The target is a bacterial YdhR family protein.

Target sequence: MAQKLVQINFHYAIPKQQLQAGTDEALALIQQAPGLIWKIWIYNDQDKIAGGIYLFENEDTARAYANGPVVASLKNSPVFSDFNVRLFDIMREQSQATHAYLGGSFPH

Starting nanobody, numbered sequentially along the chain: QVQLQESGGGLVQAGGSLRLSCAASGRTSNIYETAWFRQTPGKEREFVAAIFLSDDSTLYADSVKGRLTISRGNAKNTVSLQMNVLKPDDTAVYYCAAKDRENDNNKRYWGQGTQVTVSS

Co-folded model of the target and the binder:
């Protein structure tokens, strides 16, 4: 099955330092997410938007995460809102040609 | 669309009490959470308290535990914040916020805010 990318964005209504202090529990849970290859953690404190870019092994694991308890817990937090959760296919040749790491053996 | 209106702010002496109210109107049927935030000039908005409307469970910032109580109000679609033993540091604009679940993006709506001033 083809790899799938999940993009999640949301607003945070707290200072950046509180956002960062709250990542420890999420980190442990995300490290255990089935099918996750990597996550890039992102934020923009000017716009108060945080989130992540996640590479999953396939669509099933990507959808399971997007609909799973970690994302549900974020959506229930009183300090987060305005979620945007999107799944993307990957243009593999173009991504690899521009040096994206998609897992597995590195090209020579 | 949801509209929120805060009321009950004002000037109070330190140690005093105020009761803030938040009334929601419009498409309120998908609201699942109501919260209070506050902001002092020159600082970022901070979380104060939240109530989840399915089971009335509540959550409080550490700085306000034991002094502030969030609850459902008497009128439909209202939430109250009882503020006791007020300190000058509680001076801020208090904002009501609500989240709905309609589009699965958990959109937040904000009120206009009500000023609370605590004199020493």
């Amino acid at each position: 099955m083809a790899q799938k990318l999940v993009q999640i964005n949301f607003h945070y209504a707290i200072p950046k330092q509180q956002l960062q202090a709250g990542t420890d529990e999420a980190l442990a849970l995300i490290q255990q997410a089935p099918g996750l290859i990597w996550k890039i953690w992102i934020y923009n404190d000017q716009d108060k938007i945080a989130g992540g870019i996640y590479l999953f092994e396939n669509e099933d694991t990507a959808r399971a995460y997007a609909n799973g308890p970690v994302v549900a817990s974020l959506k229930n937090s009183p300090v987060f809102s305005d979620f945007n959760v999107r799944l993307f296919d990957i243009m593999r040749e173009q991504s690899q040609a521009t040096h994206a790491y998609l897992g597995g053996s590195f090209p020579h | 669309q949801v509209q929120l209106q805060e009321s009950g702010g004002g000037l109070v002496q330190a140690g005093g009490s105020l009761r803030l109210s938040c009334a929601a109107s419009g498409r309120t049927s998908n609201i699942y959470e109501t919260a209070w935030f506050r902001q002092t000039p020159g600082k970022e908005r901070e979380f104060v308290a939240a109530i989840f409307l399915s089971d009335d469970s509540t959550l409080y910032a550490d700085s306000v535990k034991g002094r502030l109580t969030i609850s459902r109000g008497n009128a439909k679609n209202t939430v109250s914040l009882q503020m006791n033993v007020l300190k000058p540091d509680d001076t801020a604009v208090y904002y009501c916020a609500a989240k709905d679940r309609e589009n699965d993006n958990n959109k937040r709506y904000w009120g206009q805010g009500t000023q609370v001033t605590v004199s020493s």

All structures and binding outcomes here are computed predictions rather than measurements.

The first variant makes Phe52→Ala in CDR2, with Asn106→Trp and Lys107→Leu in CDR3. Phe52 grazes target Asn76 and Lys107 grazes target Asp82, while Asn106 rests against target Lys75 and Phe83 and pairs backbones with Asp82. By the score it is far inferior to the start, which remains the running best. No reliable pose emerges. Tryptophan may crowd the backbone pairing, but the three edits cannot be separated.

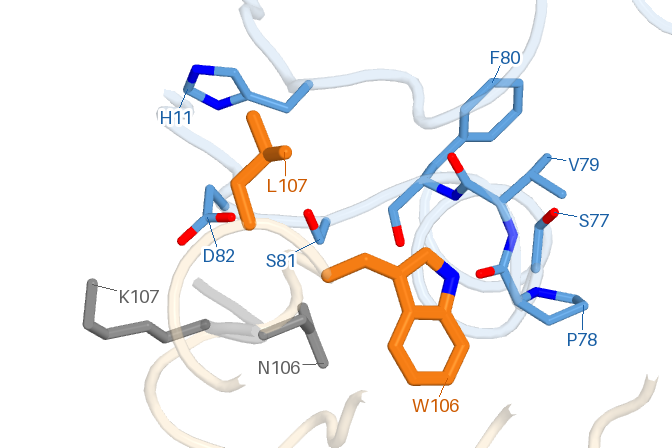
Asn106→Trp and Lys107→Leu overlaid on the earlier pose near target Ser81 and Asp82, with old side chains gray, new ones orange and target residues blue. Throughout, dashed lines are the polar contacts of just the one model drawn; only those that persist from model to model count as bonds in the text.

Next come Tyr32→Lys in CDR1 and Phe52→Tyr. Tyr32 hydrogen-bonds to the backbone of target Lys75, while Phe52 only brushes target Asn76. This variant is superior and becomes the running best. Lys32 keeps the bond, and Tyr52 adds one to the target's Asn76 backbone, plausibly through its new hydroxyl. Binder Asn106 gains a bond to the target's Lys75 backbone, though binder Asp104 loses its salt bridge to that lysine.

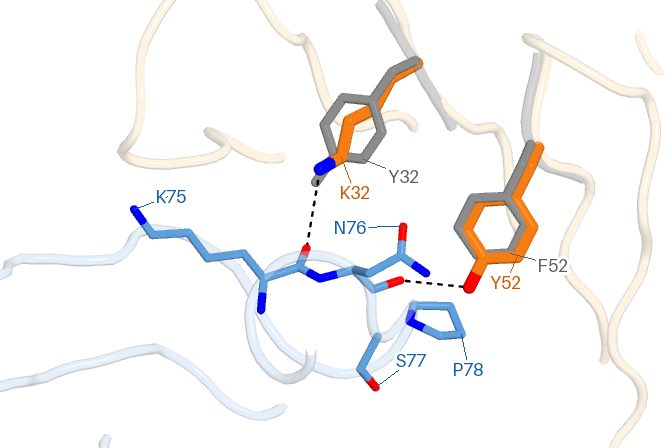
Phe52→Tyr and Tyr32→Lys beside target Lys75 through Pro78.

Lys32→Ser is combined with Asp104→Gln and Asn105→Tyr in CDR3. Lys32 and Asp104 hydrogen-bond to target Lys75, and Asn105 pairs backbones with target Asp82 and Phe83. The score is essentially unchanged, and the running best stays. Ser32 has no lasting contact and Gln104 only light ones, but Tyr105 preserves the pairing. The lost bonds appear dispensable, and main-chain pairing can evidently survive a very different side chain.

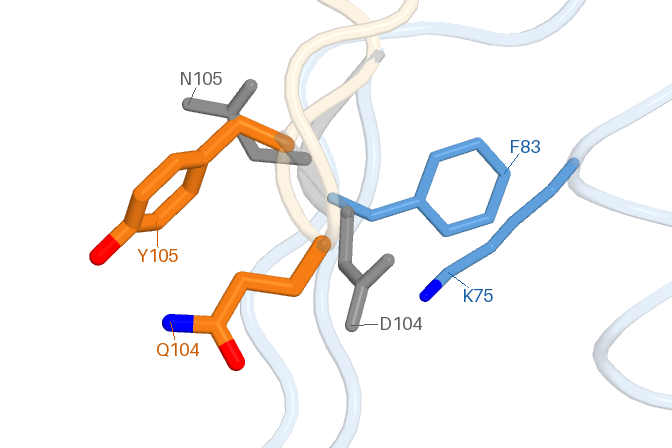
Asn105→Tyr and Asp104→Gln near target Lys75 and Phe83.

Asp104→Asn and Asn106→Pro alter two residues that hydrogen-bond to target Lys75, with Asn106 also pairing with the target's Asp82 backbone. The result is far inferior. Asn104 keeps its bond, and Pro106 keeps the pairing but trades its bond to target Lys75 for packing. Neighbouring binder Asn105 loses its pairing with target Asp82 and Phe83, so proline's rigid ring may be distorting the loop.

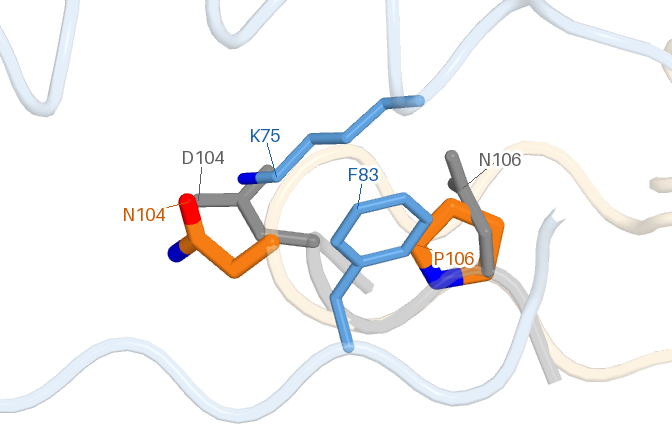
Asn106→Pro and Asp104→Asn near target Lys75 and Phe83.

Lys99→Met, Asp104→Glu and Arg108→Ile all fall in CDR3. Lys99 hydrogen-bonds to the backbones of target Lys75, Ser77 and Phe80, Asp104 to target Lys75, and Arg108 to the backbone of target Pro78. This variant scores far below the running best and has no dependable pose. Methionine and isoleucine side chains cannot donate hydrogen bonds, which probably leaves the target's carbonyl oxygens without partners.

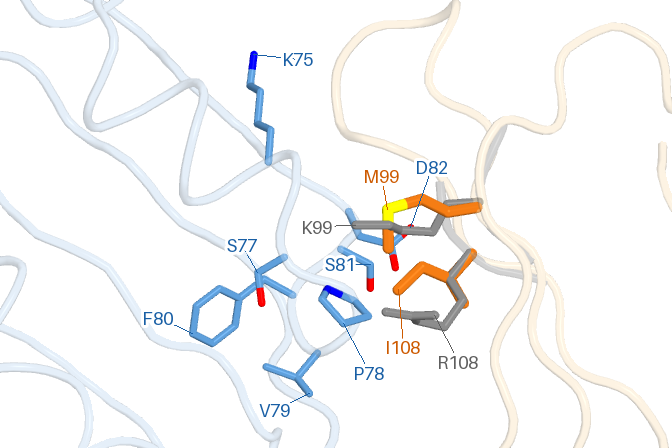
Lys99→Met and Arg108→Ile overlaid on the earlier pose beside target Lys75 and Ser77 through Asp82.

The following variant carries Asp100→Arg and Asn105→Ser in CDR3. Asp100 has no persistent target contact, while Asn105 pairs backbones with target Asp82 and Phe83 and leans on Phe83. It proves superior by the score, and both edits are carried forward. Ser105 retains the pairing, Arg100 also stays clear of the target, and binder Lys32 loses its bond to target Lys75. The contacts do not explain the gain.

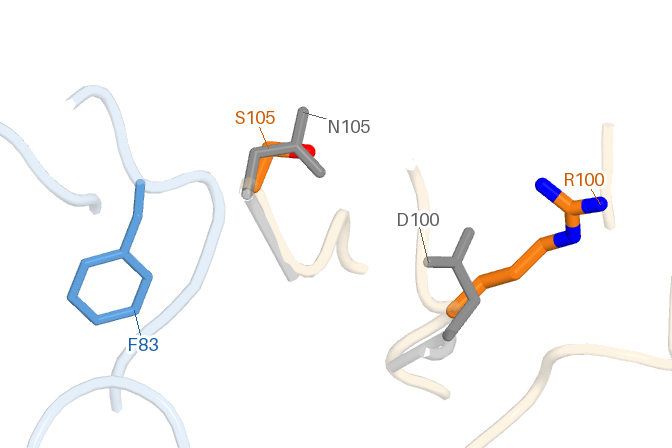
Asn105→Ser and Asp100→Arg, with target Phe83 drawn.

Lys99→Leu is paired with the reversion Ser105→Asn. Lys99 holds the backbones of target Lys75, Ser77 and Phe80, and Ser105 those of Asp82 and Phe83. The score marks this variant as far inferior. Leu99 merely lies against target Pro78 and Ser81, and Asn105 bonds to Phe83 without the former pairing. Since earlier running bests tolerated Asn105, losing the lysine's amino group is the likelier cause.

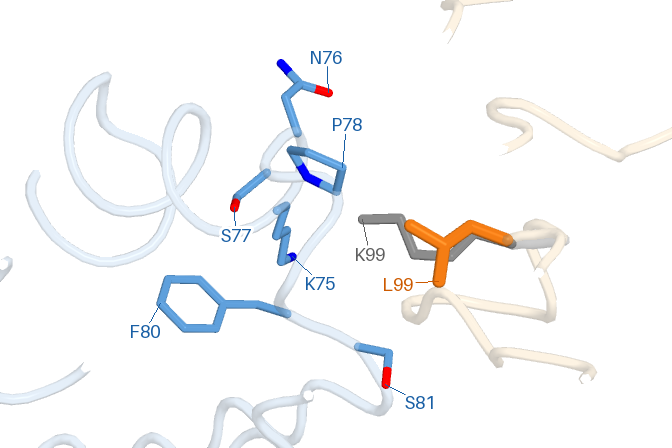
Lys99→Leu among target Lys75 through Pro78, Phe80 and Ser81.

Glu33→Asn in CDR1 comes with Ser105→Val. Glu33 sits against target Pro78, and Ser105 pairs with the target's Asp82 and Phe83 backbone. The variant is inferior by a wide margin. Asn33 keeps its packing and adds a bond to the target's Asn76 backbone, but Val105 loses steady contact. The lost pairing may outweigh the new bond.

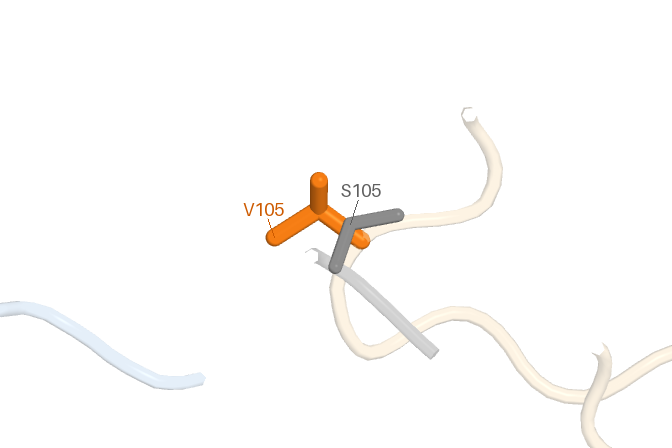
Ser105→Val, with the old binder overlaid on the new pose and no target residue close enough to draw.

Tyr52→Val and Lys107→Leu replace a hydrogen bond donor to the target's Asn76 backbone and a lysine that, in the running best, forms a salt bridge with target Asp82. By the score the pair is far inferior, and the model finds no convincing placement. Neither hydrophobic side chain can supply the polar contact it replaces, so either edit could be responsible.

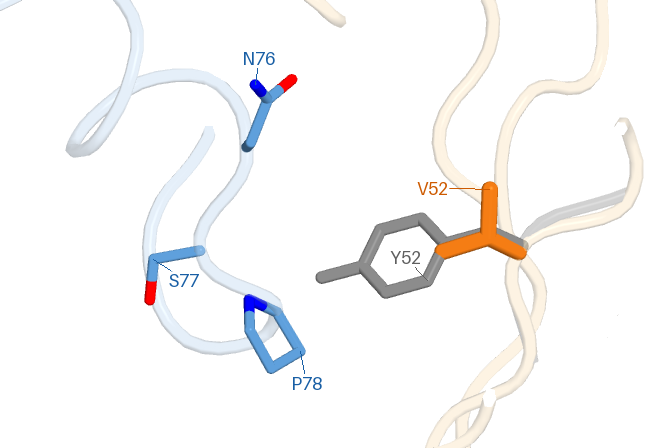
Tyr52→Val near target Asn76, Ser77 and Pro78.

Another variant makes Asp104→Tyr and Lys107→Gly. Asp104 now only skims target Lys75 and Phe83, while Lys107 pairs its charge with target Asp82. The outcome is far inferior, with an uncertain pose. Glycine removes the charge and may loosen the loop, though the bulk of tyrosine could also interfere.

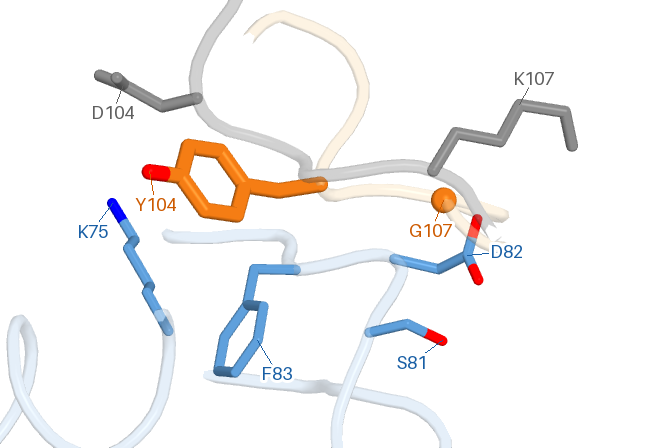
Asp104→Tyr and Lys107→Gly overlaid on the earlier pose near target Lys75, Ser81, Asp82 and Phe83.

Glu33→Asn returns, this time with Lys99→Gly. Glu33 contacts target Pro78, and Lys99 bonds to the backbones of target Lys75, Ser77 and Phe80. This variant falls far short of the running best and yields no trustworthy pose. Asn33 allowed a pose before, so suspicion falls mainly on glycine, which has no side chain to reach those carbonyls.

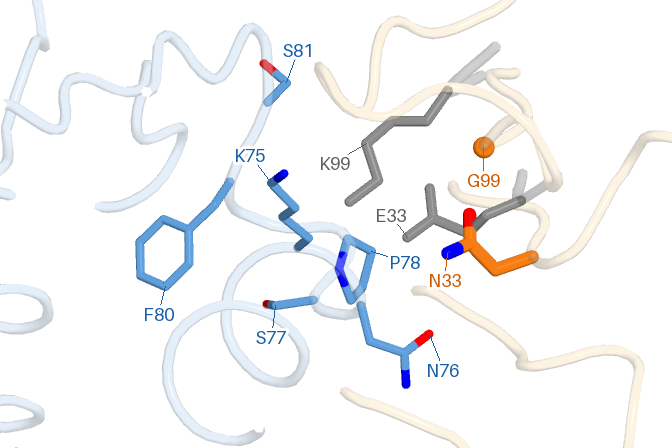
Lys99→Gly and Glu33→Asn near target Lys75 through Pro78, Phe80 and Ser81.

Lys32→Phe and Glu33→Ile in CDR1 are joined by Asn103→Gly in CDR3. Lys32 lightly touches target Lys75 and Asn76, Glu33 rests on target Pro78, and Asn103 has no regular contact. The variant is superior and takes over as the running best. Phe32 and Gly103 add no contacts, but Ile33 covers both target Asn76 and Pro78. Binder Arg108 gains packing on target Val79 and a bond to Ser81. Isoleucine plausibly suits the nonpolar proline ring better than glutamate does, although no variant isolates it.

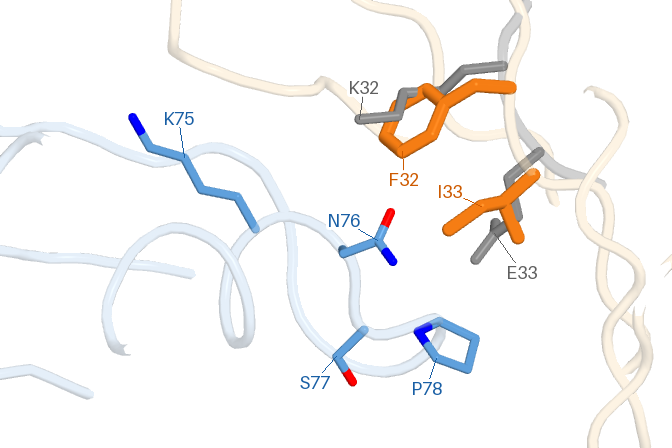
Glu33→Ile and Lys32→Phe beside target Lys75 through Pro78.

Phe32→Val, Ile33→Pro and Lys107→Asn follow. Ile33 lies against target Asn76 and Pro78, whereas Phe32 just brushes target Lys75 and Asn76, and Lys107 now only grazes target Asp82. The score is far inferior, and no pose is well supported. Proline may reshape the end of CDR1, and the lost charge at binder position 107 may also matter.

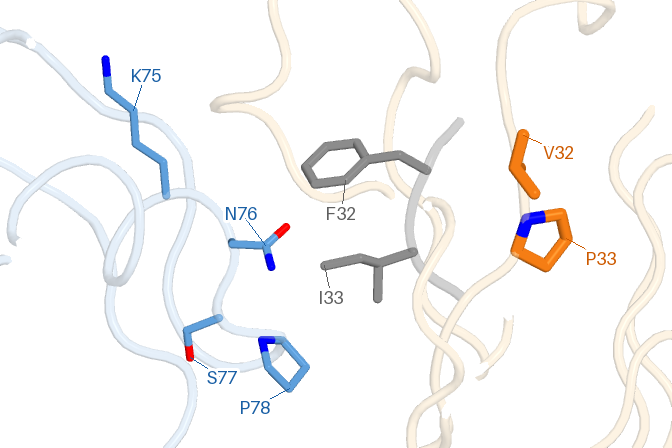
Ile33→Pro and Phe32→Val overlaid on the earlier pose beside target Lys75 through Pro78.

Leu59→Trp in CDR2 accompanies Lys99→Ile. Leu59 contacts target Pro78, and Lys99 bonds to the target backbone on either side of that proline. This variant is also far inferior, without a credible pose. Isoleucine cannot replace the lysine's hydrogen bonds, and tryptophan may be too large for the space around the proline.

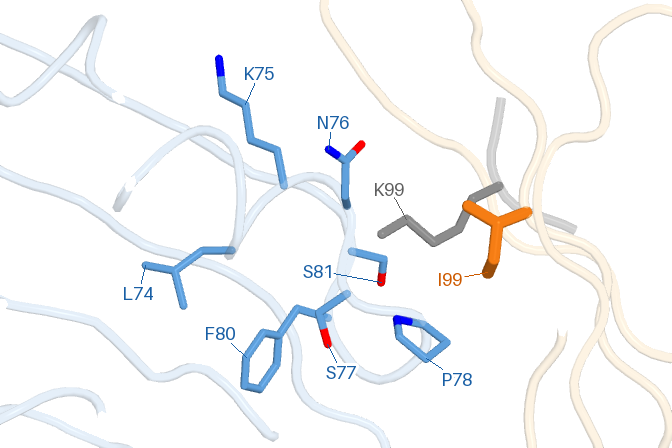
Lys99→Ile among target Leu74 through Pro78, Phe80 and Ser81.

Ser105→Asn is now tried with Arg108→Leu. Ser105 pairs with the target's Asp82 and Phe83 backbone, while Arg108 hydrogen-bonds to the target's Pro78 backbone and Ser81 and lies along Val79. The result is inferior by the score. Both new residues make only glancing contacts. Leucine lacks arginine's reach and donors, which may also unsettle the nearby pairing.

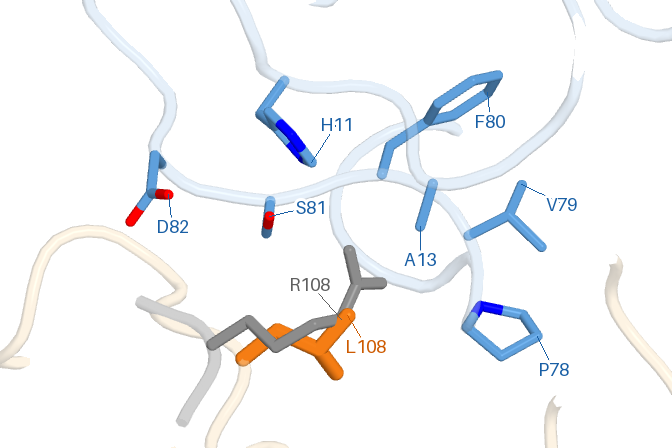
Arg108→Leu near target His11, Ala13 and Pro78 through Asp82.

Phe32→Asn and Ile33→Trp change a residue that skims target Lys75 and Asn76 and one that rests on target Asn76 and Pro78. The variant is far inferior to the running best. Asn32 stays peripheral, while Trp33 bonds to the target's Asn76 backbone and presses on Ser77 and Pro78. The pose shifts, and binder framework residues Phe37 and Glu44 lose their packing on target Val79 and Pro15, respectively. The large indole probably displaces the binder despite making contacts of its own.

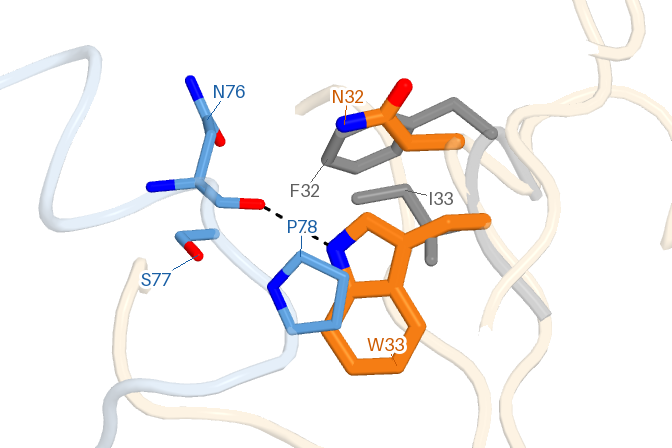
Ile33→Trp and Phe32→Asn near target Asn76 through Pro78, with the old binder overlaid on the new pose.

Ser105→Phe, Lys107→Leu and Arg108→Asn come together. Ser105 pairs with the target's Asp82 and Phe83 backbone, Lys107 grazes target Asp82, and Arg108 bonds to target Pro78 and Ser81. By the score this is far inferior. Phe105 and Leu107 make no lasting contact, Asn108 makes little, and binder Asn106 loses its pairing with target Asp82. This stretch of CDR3 seems to peel away. Tyrosine was tolerated at position 105, so ring size alone is an unlikely explanation.

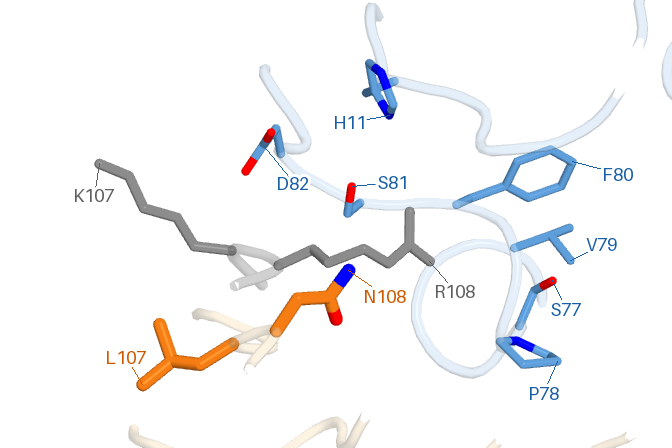
Arg108→Asn and Lys107→Leu near target His11 and Ser77 through Asp82.

Lys99→Asn and Arg108→Tyr replace the donors to target Lys75, Ser77 and Phe80 and to target Pro78 and Ser81, respectively. The score is far inferior. Asn99 bonds only to target Phe80, Tyr108 engages only target Pro78, and binder Ser105 loses its backbone pairing. Binder Arg101 gains bonds to target Lys75 and Asn76, apparently without compensating. Neutral donors seem to be poor substitutes for these long, charged side chains.

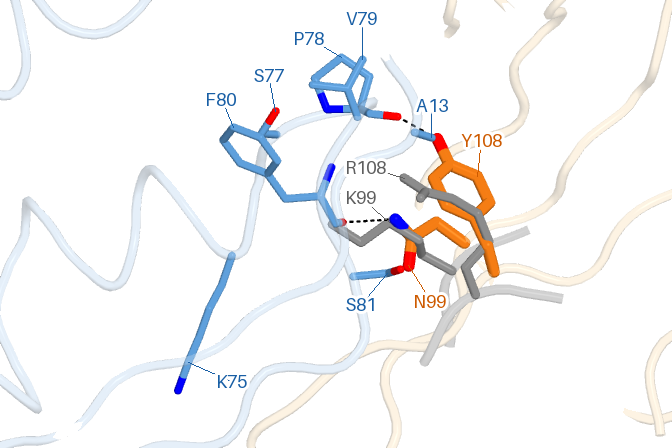
Arg108→Tyr and Lys99→Asn near target Ala13, Lys75 and Ser77 through Ser81.

Tyr52→Arg, Ser105→Thr and Arg108→Lys alter the partners of the target's Asn76 backbone, its Asp82 and Phe83 backbone, and its Pro78, Val79 and Ser81, respectively. The variant is far inferior by the score. Thr105 keeps the pairing, but Arg52 barely reaches target Asn76. Lys108 holds target Pro78 while losing the Ser81 bond and Val79 packing. The contacts thus point to positions 52 and 108, suggesting that shape matters as well as the ability to donate a hydrogen bond.

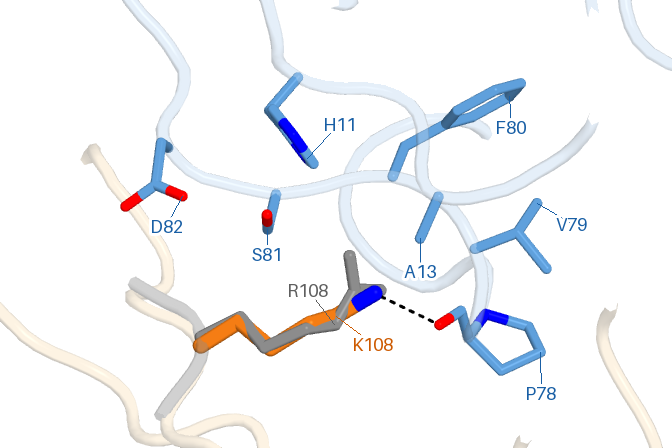
Arg108→Lys near target His11, Ala13 and Pro78 through Asp82.

The best design overall carries Tyr32→Phe, Glu33→Ile, Phe52→Tyr, Asp100→Arg, Asn103→Gly and Asn105→Ser. It is far superior to the start by the score, and its interface is predicted with confidence.

Final sequence: QVQLQESGGGLVQAGGSLRLSCAASGRTSNIFITAWFRQTPGKEREFVAAIYLSDDSTLYADSVKGRLTISRGNAKNTVSLQMNVLKPDDTAVYYCAAKRREGDSNKRYWGQGTQVTVSS

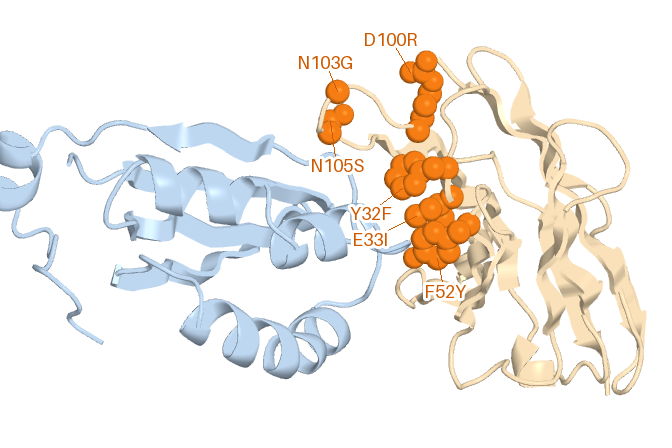
The final complex, with the target pale blue, the binder pale orange and side chains that differ from the start as orange spheres.

The predictions favor a binder that satisfies the exposed backbone of target Lys75 through Phe83. Binder Lys99 bonds to the backbone at target Lys75, Ser77 and Phe80, Arg108 at Pro78, and Tyr52 at Asn76. Binder Ser105 and Asn106 pair main chains with target Asp82 and Phe83, an arrangement that tolerates several side chains at 105 but depends on the rest of the loop. Binder Asp104 offers a salt bridge to target Lys75, though that contact comes and goes.

Around target Pro78 and Val79, the predictions favor close nonpolar packing from binder Ile33, Phe37, Phe47, Ala50 and Leu59. At the edge, binder Phe37 and Trp110 cover target Ala13, and binder Glu44 pairs with target Lys48. Binder position 32 appears more permissive.

The edits to avoid, on these predictions, are replacements of binder Lys99, Lys107, Arg108 or Tyr52, and proline or tryptophan at 33 or 106. Every such variant is inferior, although each also carries other edits, so the case against any single one remains an inference.